User: The target is UPF0237 protein PAE3582.

Target sequence: MELAVVSVLGADRVGIVAGISSVLAKHNVNIVDISQTVVQNIFSMVMIVDISKADVDISQLRRELEEEGKRLGVMVAVYHIDVFKYMQRI

Starting nanobody, numbered sequentially along the chain: EVQLVESGGGLVQPGRSLTLSCAASGFTSIFNAMGWYRQAPGKQRELVAAIFGSFTRYADSVKGRFTISRDNAKNSIYLQMNSLRPEDTALYYCAARDFILNKTYWGQGTQVTVSS

Here is the predicted structure of the unmutated complex.
């Protein structure tokens, strides 16, 4: 199982979750865990997603998620779950 | 100001157990992964265990022996270390990664020494 983290930040508006989830579904990416909140009209969300069956690599997925973020007015970042391994230095 | 404070380290005999604790303060968000890393003398710091929401991950060398847990009400994580071995001797660090701010925070570390 190959996992990634998707983070979303921006002004709260209708359709953010739907738009991001649609890009994931298009590429056969399953959502494993999701946390979201709105504080002072700022939407924040972090997802753990399973990319093991994705039809594109993480670089292409990141590009499409960032583009959907621009359409929705939010910032999107994507990290491979191995980011925990690469936090080995101070 | 974010702070991570580890505790629970010490000197123990092989085969015994220890529980490490890490208390976090100054976070304004729950969108962080937390974990334990360790560094033995002369080696690179390595992941021991991480927790984020329902997801947990363990280094292969500790699977079945160590368990990470999180208490959100106390804003703390714990590492239950069972069946300790001399090779588990290291300085253990608590870490937190905030995926919204894209920032990593480290504690000062707590020493675990497993020796006869």
């Amino acid at each position: 199982m190959e996992l990634a983290v998707v983070s979303v930040l921006g002004a709260d508006r209708v359709g953010i979750v739907a738009g991001i989830s649609s890009v994931l579904a298009k590429h056969n990416v399953n959502i494993v865990d999701i946390s979201q909140t709105v504080v002072q009209n700022i939407f924040s969300m972090v997802m753990i997603v399973d990319i093991s069956k994705a039809d594109v690599d993480i670089s292409q997925l990141r590009r499409e998620l960032e583009e959907e973020g621009k359409r929705l007015g939010v910032m999107v970042a994507v990290y491979h779950i191995d980011v925990f391994k690469y936090m080995q230095r101070i | 100001e974010v702070q991570l404070v580890e505790s629970g380290g010490g000197l123990v005999q092989p085969g015994r157990s220890l529980t490490l604790s890490c208390a976090a303060s100054g976070f304004t968000s729950i969108f962080n992964a937390m974990g334990w890393y360790r560094q033995a003398p002369g080696k690179q710091r390595e992941l021991v265990a991480a927790i984020f929401g329902s997801f947990t991950r363990y280094a292969d060398s500790v699977k079945g022996r160590f368990t990470i847990s999180r208490d959100n009400a106390k804003n703390s994580i714990y590492l239950q270390m069972n069946s300790l071995r001399p090779e588990d001797t290291a300085l253990y660090y608590c870490a937190a990664r905030d995926f919204i701010l894209n920032k990593t925070y480290w504690g000062q570390g707590t020493q675990v020494t497993v020796s006869s």

Reply: All structures and binding outcomes here are computed from a model's view of the interface, not measured.

User: What happens with Phe99→Tyr and Asn102→Phe, both in the binder's CDR3?

Reply: The pair ranks worse, so the starting design remains the baseline. Phe99 lies against target Val5, Tyr79, Val83 and Phe84, while Asn102 hydrogen-bonds to target Tyr79. The edits add a hydroxyl in greasy surroundings and remove a polar partner. Either might be costly, but the variant has no reliable pose to show which.

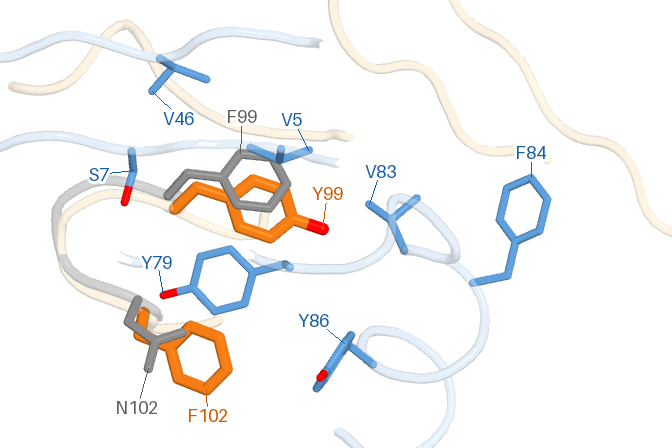
Phe99→Tyr and Asn102→Phe near target Val5, Tyr79 and Phe84, with old side chains gray, new ones orange and target residues blue. Dashes in these pictures mark polar contacts in a single prediction; a bond that most other predictions lack is treated as absent in the text.

User: And Arg97→Thr with Phe99→Val, in the same loop?

Reply: This is a far poorer predicted binder. In the baseline, Arg97 rests on target Met87 and Phe99 reaches the hydrophobic patch around target Val5. The variant's placement is uncertain, though two short, branched side chains may simply fail to span those distances.

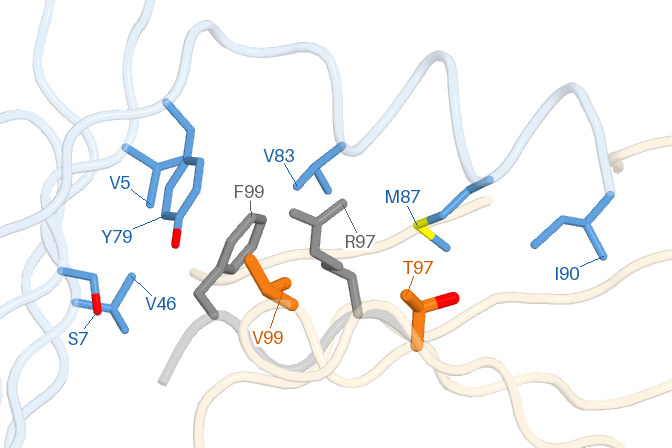
Arg97→Thr and Phe99→Val beside target Val5, Tyr79 and Met87.

User: What about Ile100→Phe alone, also in CDR3?

Reply: It is predicted to be damaging. Ile100 sits against Leu9 and Val46 on the target's strands. Phenylalanine keeps the hydrophobic character, so its larger, flatter shape may be the difficulty, although no dependable pose confirms that.

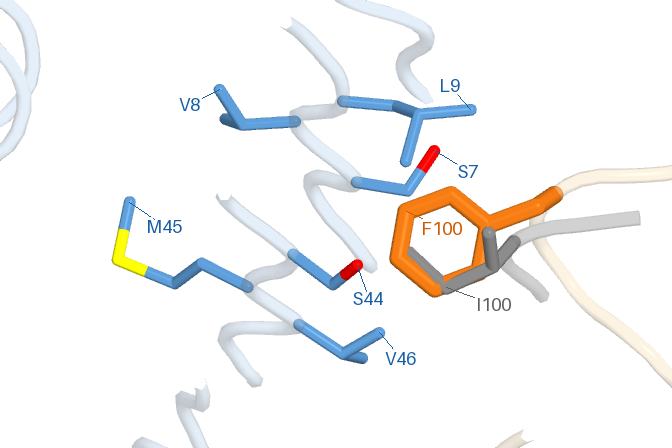
Ile100→Phe with target Ser7, Leu9 and Val46.

User: In CDR1, how does Phe31→His fare?

Reply: It ranks about the same, and the baseline keeps Phe31. That ring covers target Ser35, Gln36, Thr37, Ser44 and Val46. Histidine gives up Thr37 but adds hydrogen bonds to both serines. This largely polar patch seems to accept either ring, with no clear reward for the new bonds.

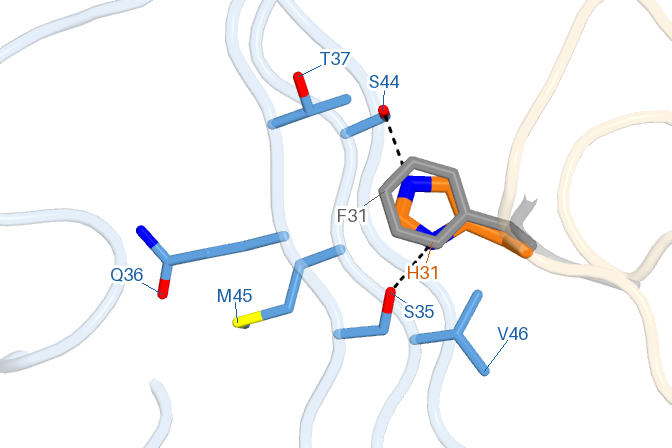
Phe31→His among target Ser35, Gln36, Thr37 and Ser44.

User: What does Ser54→Tyr do in CDR2?

Reply: The variant is expected to be a weaker binder. Ser54 hydrogen-bonds to target Asp33 through both its side chain and its backbone. Tyrosine carries its hydroxyl much farther out and may disturb that close arrangement in this baseline, but the complex cannot be modelled with confidence.

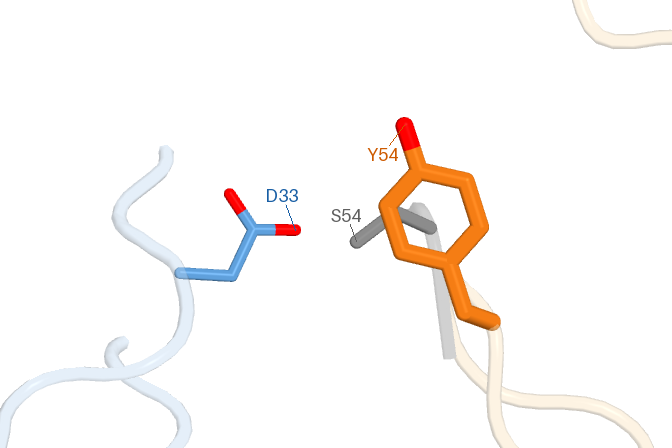
Ser54→Tyr next to target Asp33.

User: Suppose the step is Ser54→Arg with Phe99→Ile?

Reply: That ranks worse. Arginine could in principle pair with target Asp33, and isoleucine remains hydrophobic, but they replace serine's short hydrogen bond and the broad ring lying on target Tyr79 and Phe84. With two edits and no trustworthy pose, the cause stays open.

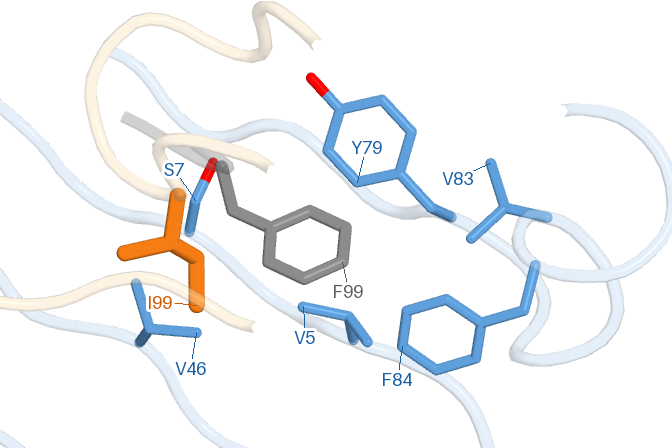
Phe99→Ile near target Val5, Tyr79 and Phe84, with the variant laid onto the earlier design's pose.

User: How about Gly53→Asp in CDR2?

Reply: The edit is predicted to be damaging. Gly53 only grazes target Asp33. Aspartate would bring a negative charge near another and restrict a flexible backbone position. Both are plausible penalties, though the variant's geometry is unresolved.

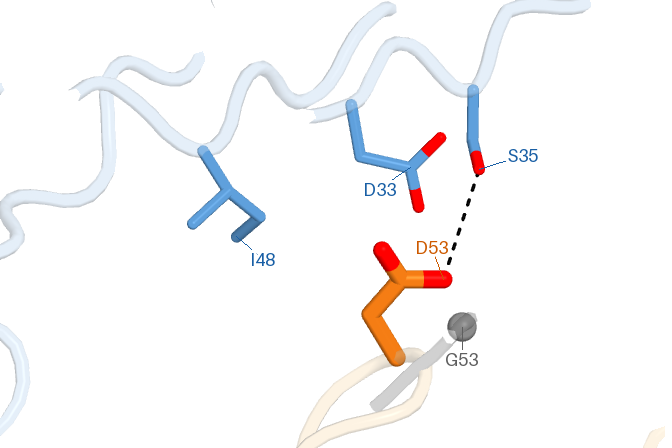
Gly53→Asp with target Asp33, Ser35 and Ile48.

User: What comes of Phe52→Ile and Arg57→Ile, both in CDR2?

Reply: Together they rank far better and become the baseline. Phe52 touches target Val5, Val46 and Ile48; Ile52 leaves Val46 and adds the helix residues Ile81 and Phe84. Arg57 forms a salt bridge with target Asp82 but also sits near the like charge of target Lys85, whereas Ile57 settles on target Ile81.

Nearby, the backbone hydrogen bond of binder Ser54 moves from target Asp33 to Ser35, and binder Phe99 trades its backbone bond to target Ser7 for packing there. Better hydrophobic coverage of the helix and relief of charge repulsion may explain the gain, but neither edit can be credited alone.

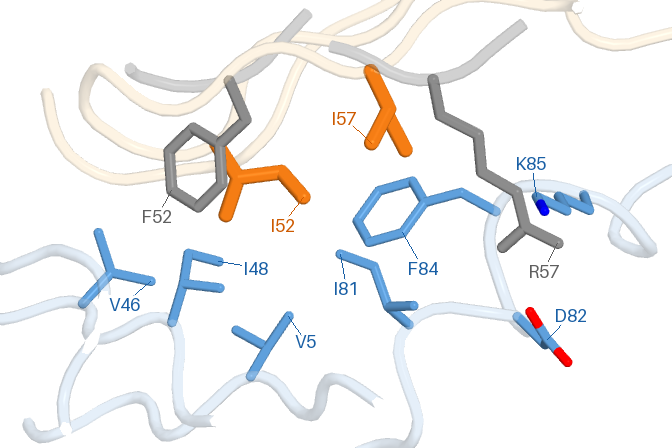
Phe52→Ile and Arg57→Ile among target Val5, Ile48, Ile81, Asp82, Phe84 and Lys85.

User: From there, what about Ile52→Tyr with Thr104→Leu in CDR3?

Reply: This variant ranks far worse. Ile52 fits between the target's strands and helix, and Thr104 leans on target Met87. A long, polar-tipped ring may suit the hydrophobic space at 52 poorly, but no credible pose emerges and the leucine could also contribute.

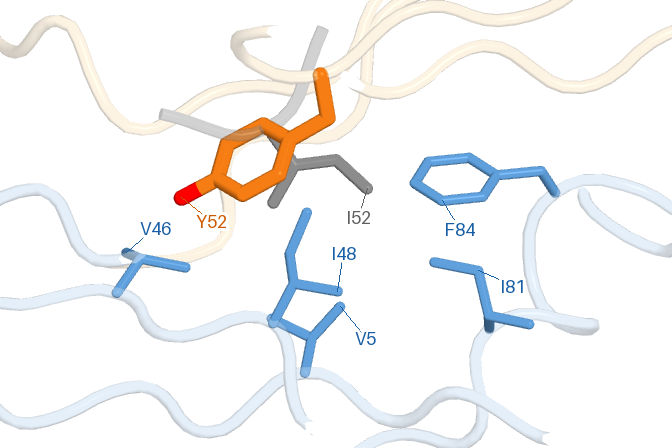
Ile52→Tyr beside target Val5, Ile48, Ile81 and Phe84.

User: Back in CDR1, what is the effect of Phe31→Leu?

Reply: It is predicted to be tolerated, ranking about level, and the baseline is unchanged. In this baseline Phe31 touches only target Ser44. Leucine makes no lasting contact, while binder framework residue Leu47 picks up target Phe84. The ring at 31 therefore appears to contribute little.

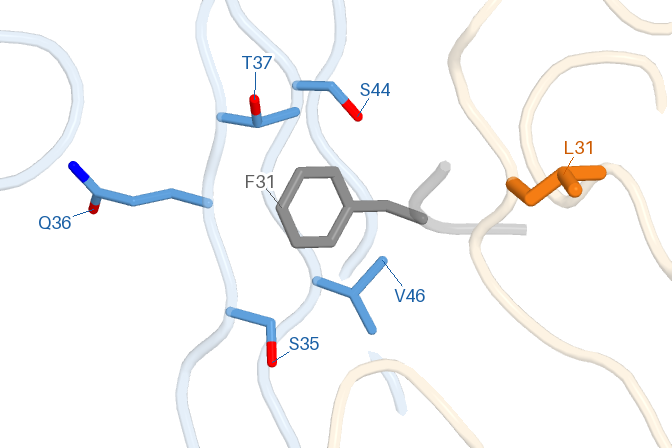
Phe31→Leu near target Ser35, Gln36 and Ser44.

User: And Ser29→Glu in CDR1 with Phe55→Met in CDR2?

Reply: A weaker binder is expected. Position 29 stays peripheral, with serine skimming target Ser44 and glutamate skimming target Leu9. Phe55 covers target Leu3, Asp33, Ile48 and Ile81, of which methionine retains Leu3 and Ile48. Binder Ser54 regains its backbone bond to Asp33, but the thinner packing may outweigh that. An effect of the new charge cannot be excluded.

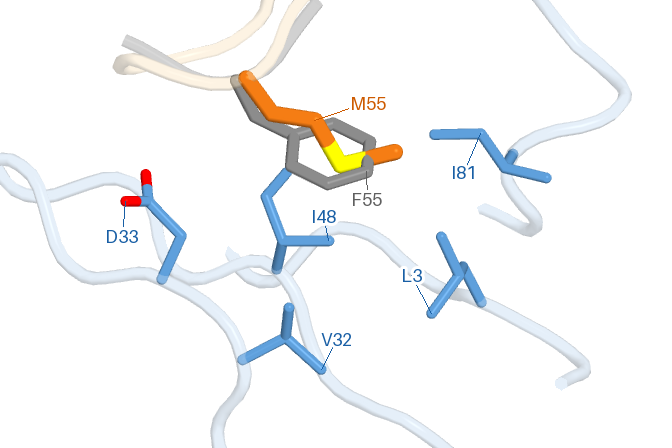
Phe55→Met with target Leu3, Asp33, Ile48 and Ile81.

User: How do Phe99→Val and Asn102→Tyr do together?

Reply: They rank worse. Val99 still meets target Ser7 and Tyr79, but loses Val5, Phe84 and the backbone hydrogen bond that Phe99 makes to Tyr79 in this baseline. Tyr102 lies against target Ala77 and Tyr79 without asparagine's hydrogen bond. The added surface at 102 may not repay the shorter reach at 99.

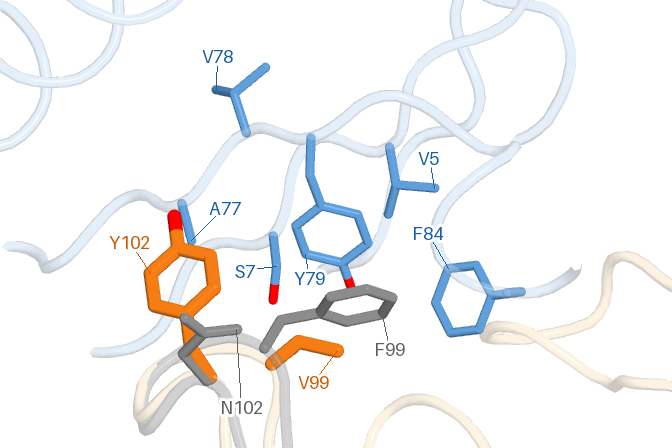
Phe99→Val and Asn102→Tyr among target Val5, Ala77, Tyr79 and Phe84.

User: What if the step combines Ile52→Phe and Phe55→Arg?

Reply: The result is a far poorer predicted binder. Phe52 keeps target Ile48, Ile81 and Phe84 but misses Val5. Arg55 touches target Leu3 and Val32, abandoning Asp33, Ile48 and Ile81. Binder Ser54 and Phe99 also lose their backbone bonds to target Ser35 and Tyr79, though they gain other contacts. Extra bulk and a charge on this hydrophobic patch may together shift how the binder sits.

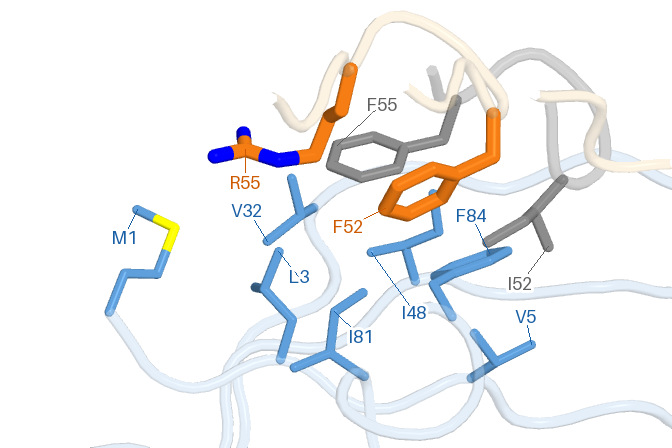
Ile52→Phe and Phe55→Arg near target Leu3, Val5, Val32 and Ile48.

User: What about Ile52→Met with Phe99→Ala?

Reply: This pair is predicted to be severely damaging. Met52 loses target Val5, and Ala99 retains only target Tyr79, so neither position now covers Val5. Binder Asn102 also lets go of Tyr79. An underfilled hydrophobic centre is a likely explanation, though each edit's share is unknown.

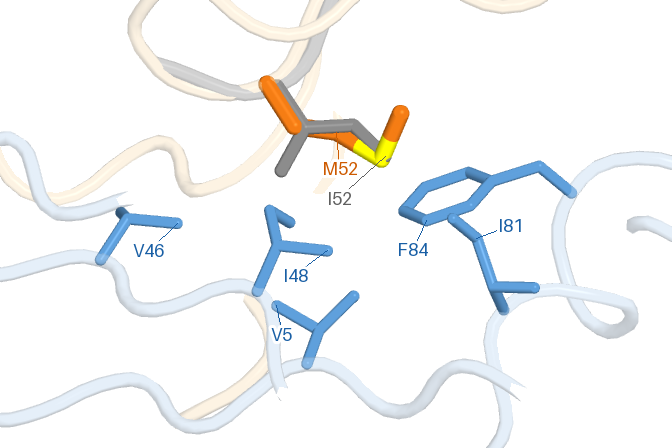
Ile52→Met beside target Val5, Ile48, Ile81 and Phe84.

User: How does Phe31→Thr with Asn102→Ala compare?

Reply: It ranks better, and both edits join the baseline. Where Phe31 touches only target Ser44, Thr31 hydrogen-bonds to that serine and also fits against target Gln36 and Met45. Ala102 hardly reaches target Tyr79, but binder Arg97 takes over both the hydrogen bond and the packing there. Threonine may suit the polar strand surface, and alanine may make room for Arg97; this step does not separate the two.

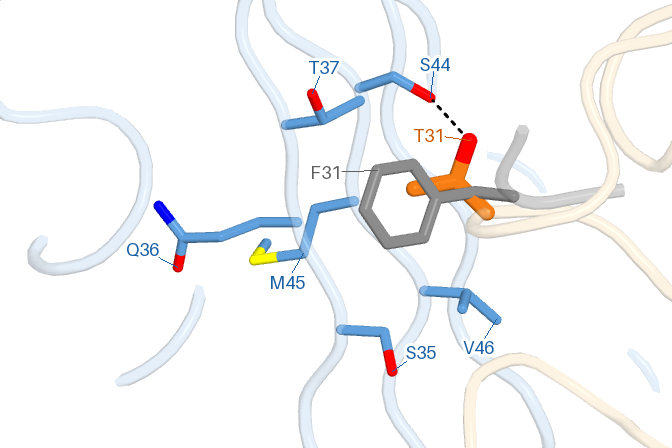
Phe31→Thr with target Gln36, Ser44 and Met45.

User: On that baseline, what do Ser54→Tyr and Phe99→Met give?

Reply: They rank about the same and are not carried forward. Tyr54 rests on target Ser35 in place of serine's hydrogen bonds to Asp33 and Ser35. Met99 preserves phenylalanine's contacts except target Val46, suggesting that a long hydrophobic chain can stand in for the ring. Binder Thr31 loses its packing, while framework Arg45 and Trp106 gain target Arg89. Since Ser54→Tyr alone ranks worse in the starting design, its effect seems to depend on its surroundings.

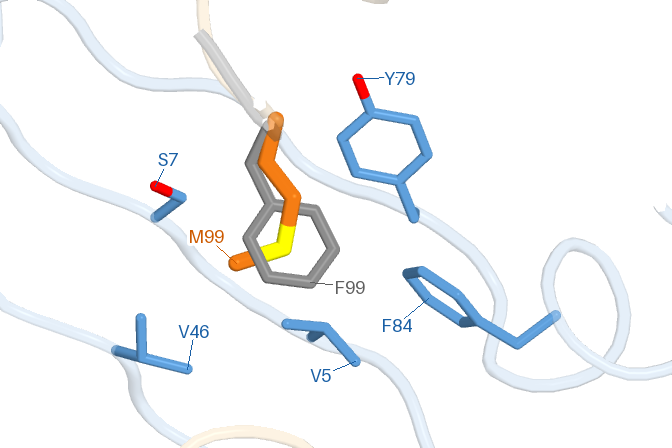
Phe99→Met among target Val5, Ser7, Val46, Tyr79 and Phe84.

User: What does Arg97→Lys do by itself?

Reply: It is expected to make a stronger binder, and Lys97 enters the baseline. Arginine hydrogen-bonds to target Tyr79 and lies against it. Lysine drops the bond but touches both Tyr79 and Phe84, while binder Tyr37 loses its packing on Phe84. The charge is unchanged, so the slimmer side chain may simply fit these aromatic rings better.

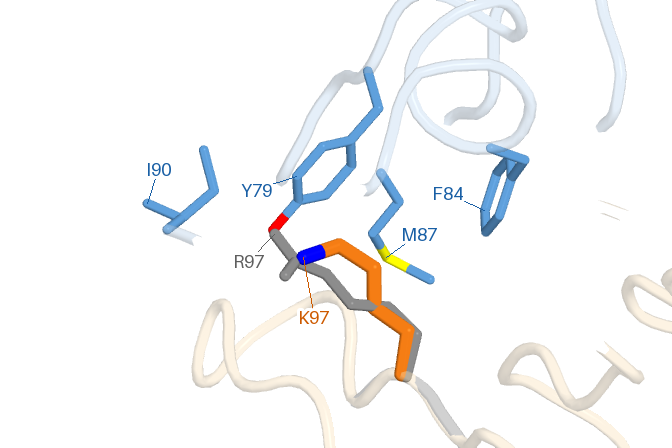
Arg97→Lys near target Tyr79, Phe84 and Met87.

User: And Ile100→Tyr?

Reply: That ranks worse, so Ile100 stays. Isoleucine here contacts target Ser7, Leu9, Met75 and Val76. Tyrosine exchanges Val76 for Ala77 and adds hydrogen bonds to target Ser7 and the backbone of Ser7 and Val8. Meanwhile, binder Ile30 loses target Thr37, and binder Thr31 loses target Gln36 and Met45. As with phenylalanine at 100, the ring may be too bulky, costing more than the new bonds return.

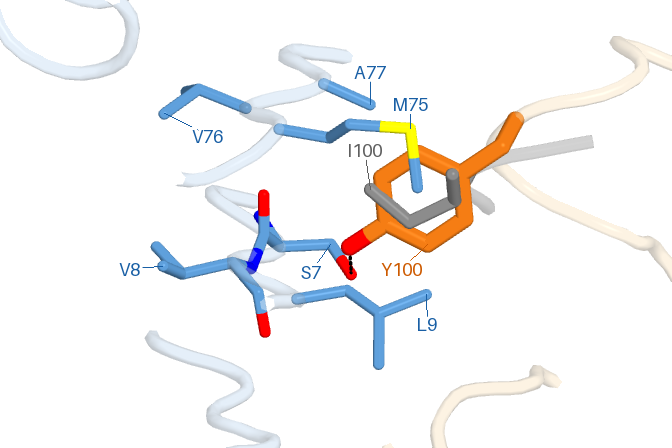
Ile100→Tyr beside target Ser7, Val8, Leu9, Met75 and Ala77.

User: Which design ranks best overall?

Reply: The one carrying Phe31→Thr, Phe52→Ile, Arg57→Ile, Arg97→Lys and Asn102→Ala. It ranks far better than the start, and its interface is predicted with confidence.

Its sequence is: EVQLVESGGGLVQPGRSLTLSCAASGFTSITNAMGWYRQAPGKQRELVAAIIGSFTIYADSVKGRFTISRDNAKNSIYLQMNSLRPEDTALYYCAAKDFILAKTYWGQGTQVTVSS

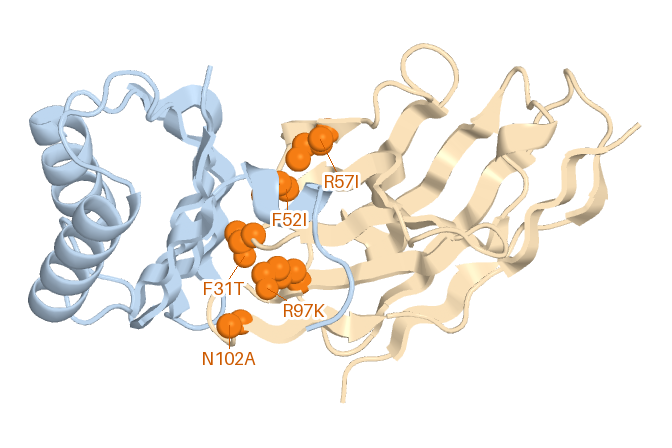
The whole final complex, with the target pale blue, the binder pale orange and side chains that differ from the start as orange spheres.

User: What does this target want from a binder?

Reply: The predictions favor well-fitted hydrophobic side chains over target Val5, Ile48, Tyr79, Ile81 and Phe84. On the binder, that means Ile52 and Ile57, which are favored as a pair, with Phe55 covering target Leu3 and Ile48. Position 99 appears to need a large nonpolar residue, either phenylalanine or possibly methionine. Lysine is preferred to arginine at 97, and isoleucine to phenylalanine or tyrosine at 100.

On the polar side of the site, binder Thr31 and Ser54 supply short hydrogen bonds to target Ser44, Asp33 and Ser35, although both positions show some latitude and threonine's gain comes jointly with Ala102. Binder Tyr37, Thr104 and Trp106 cover target Met87.

The predictions disfavor aspartate at binder position 53 and, with less certainty because the edits come in pairs, replacing Ile52 or Phe55, or putting alanine, valine, isoleucine or tyrosine at 99. Extra hydrogen bonds alone do not reliably raise a design's rank; the fit of the side chain appears to matter more.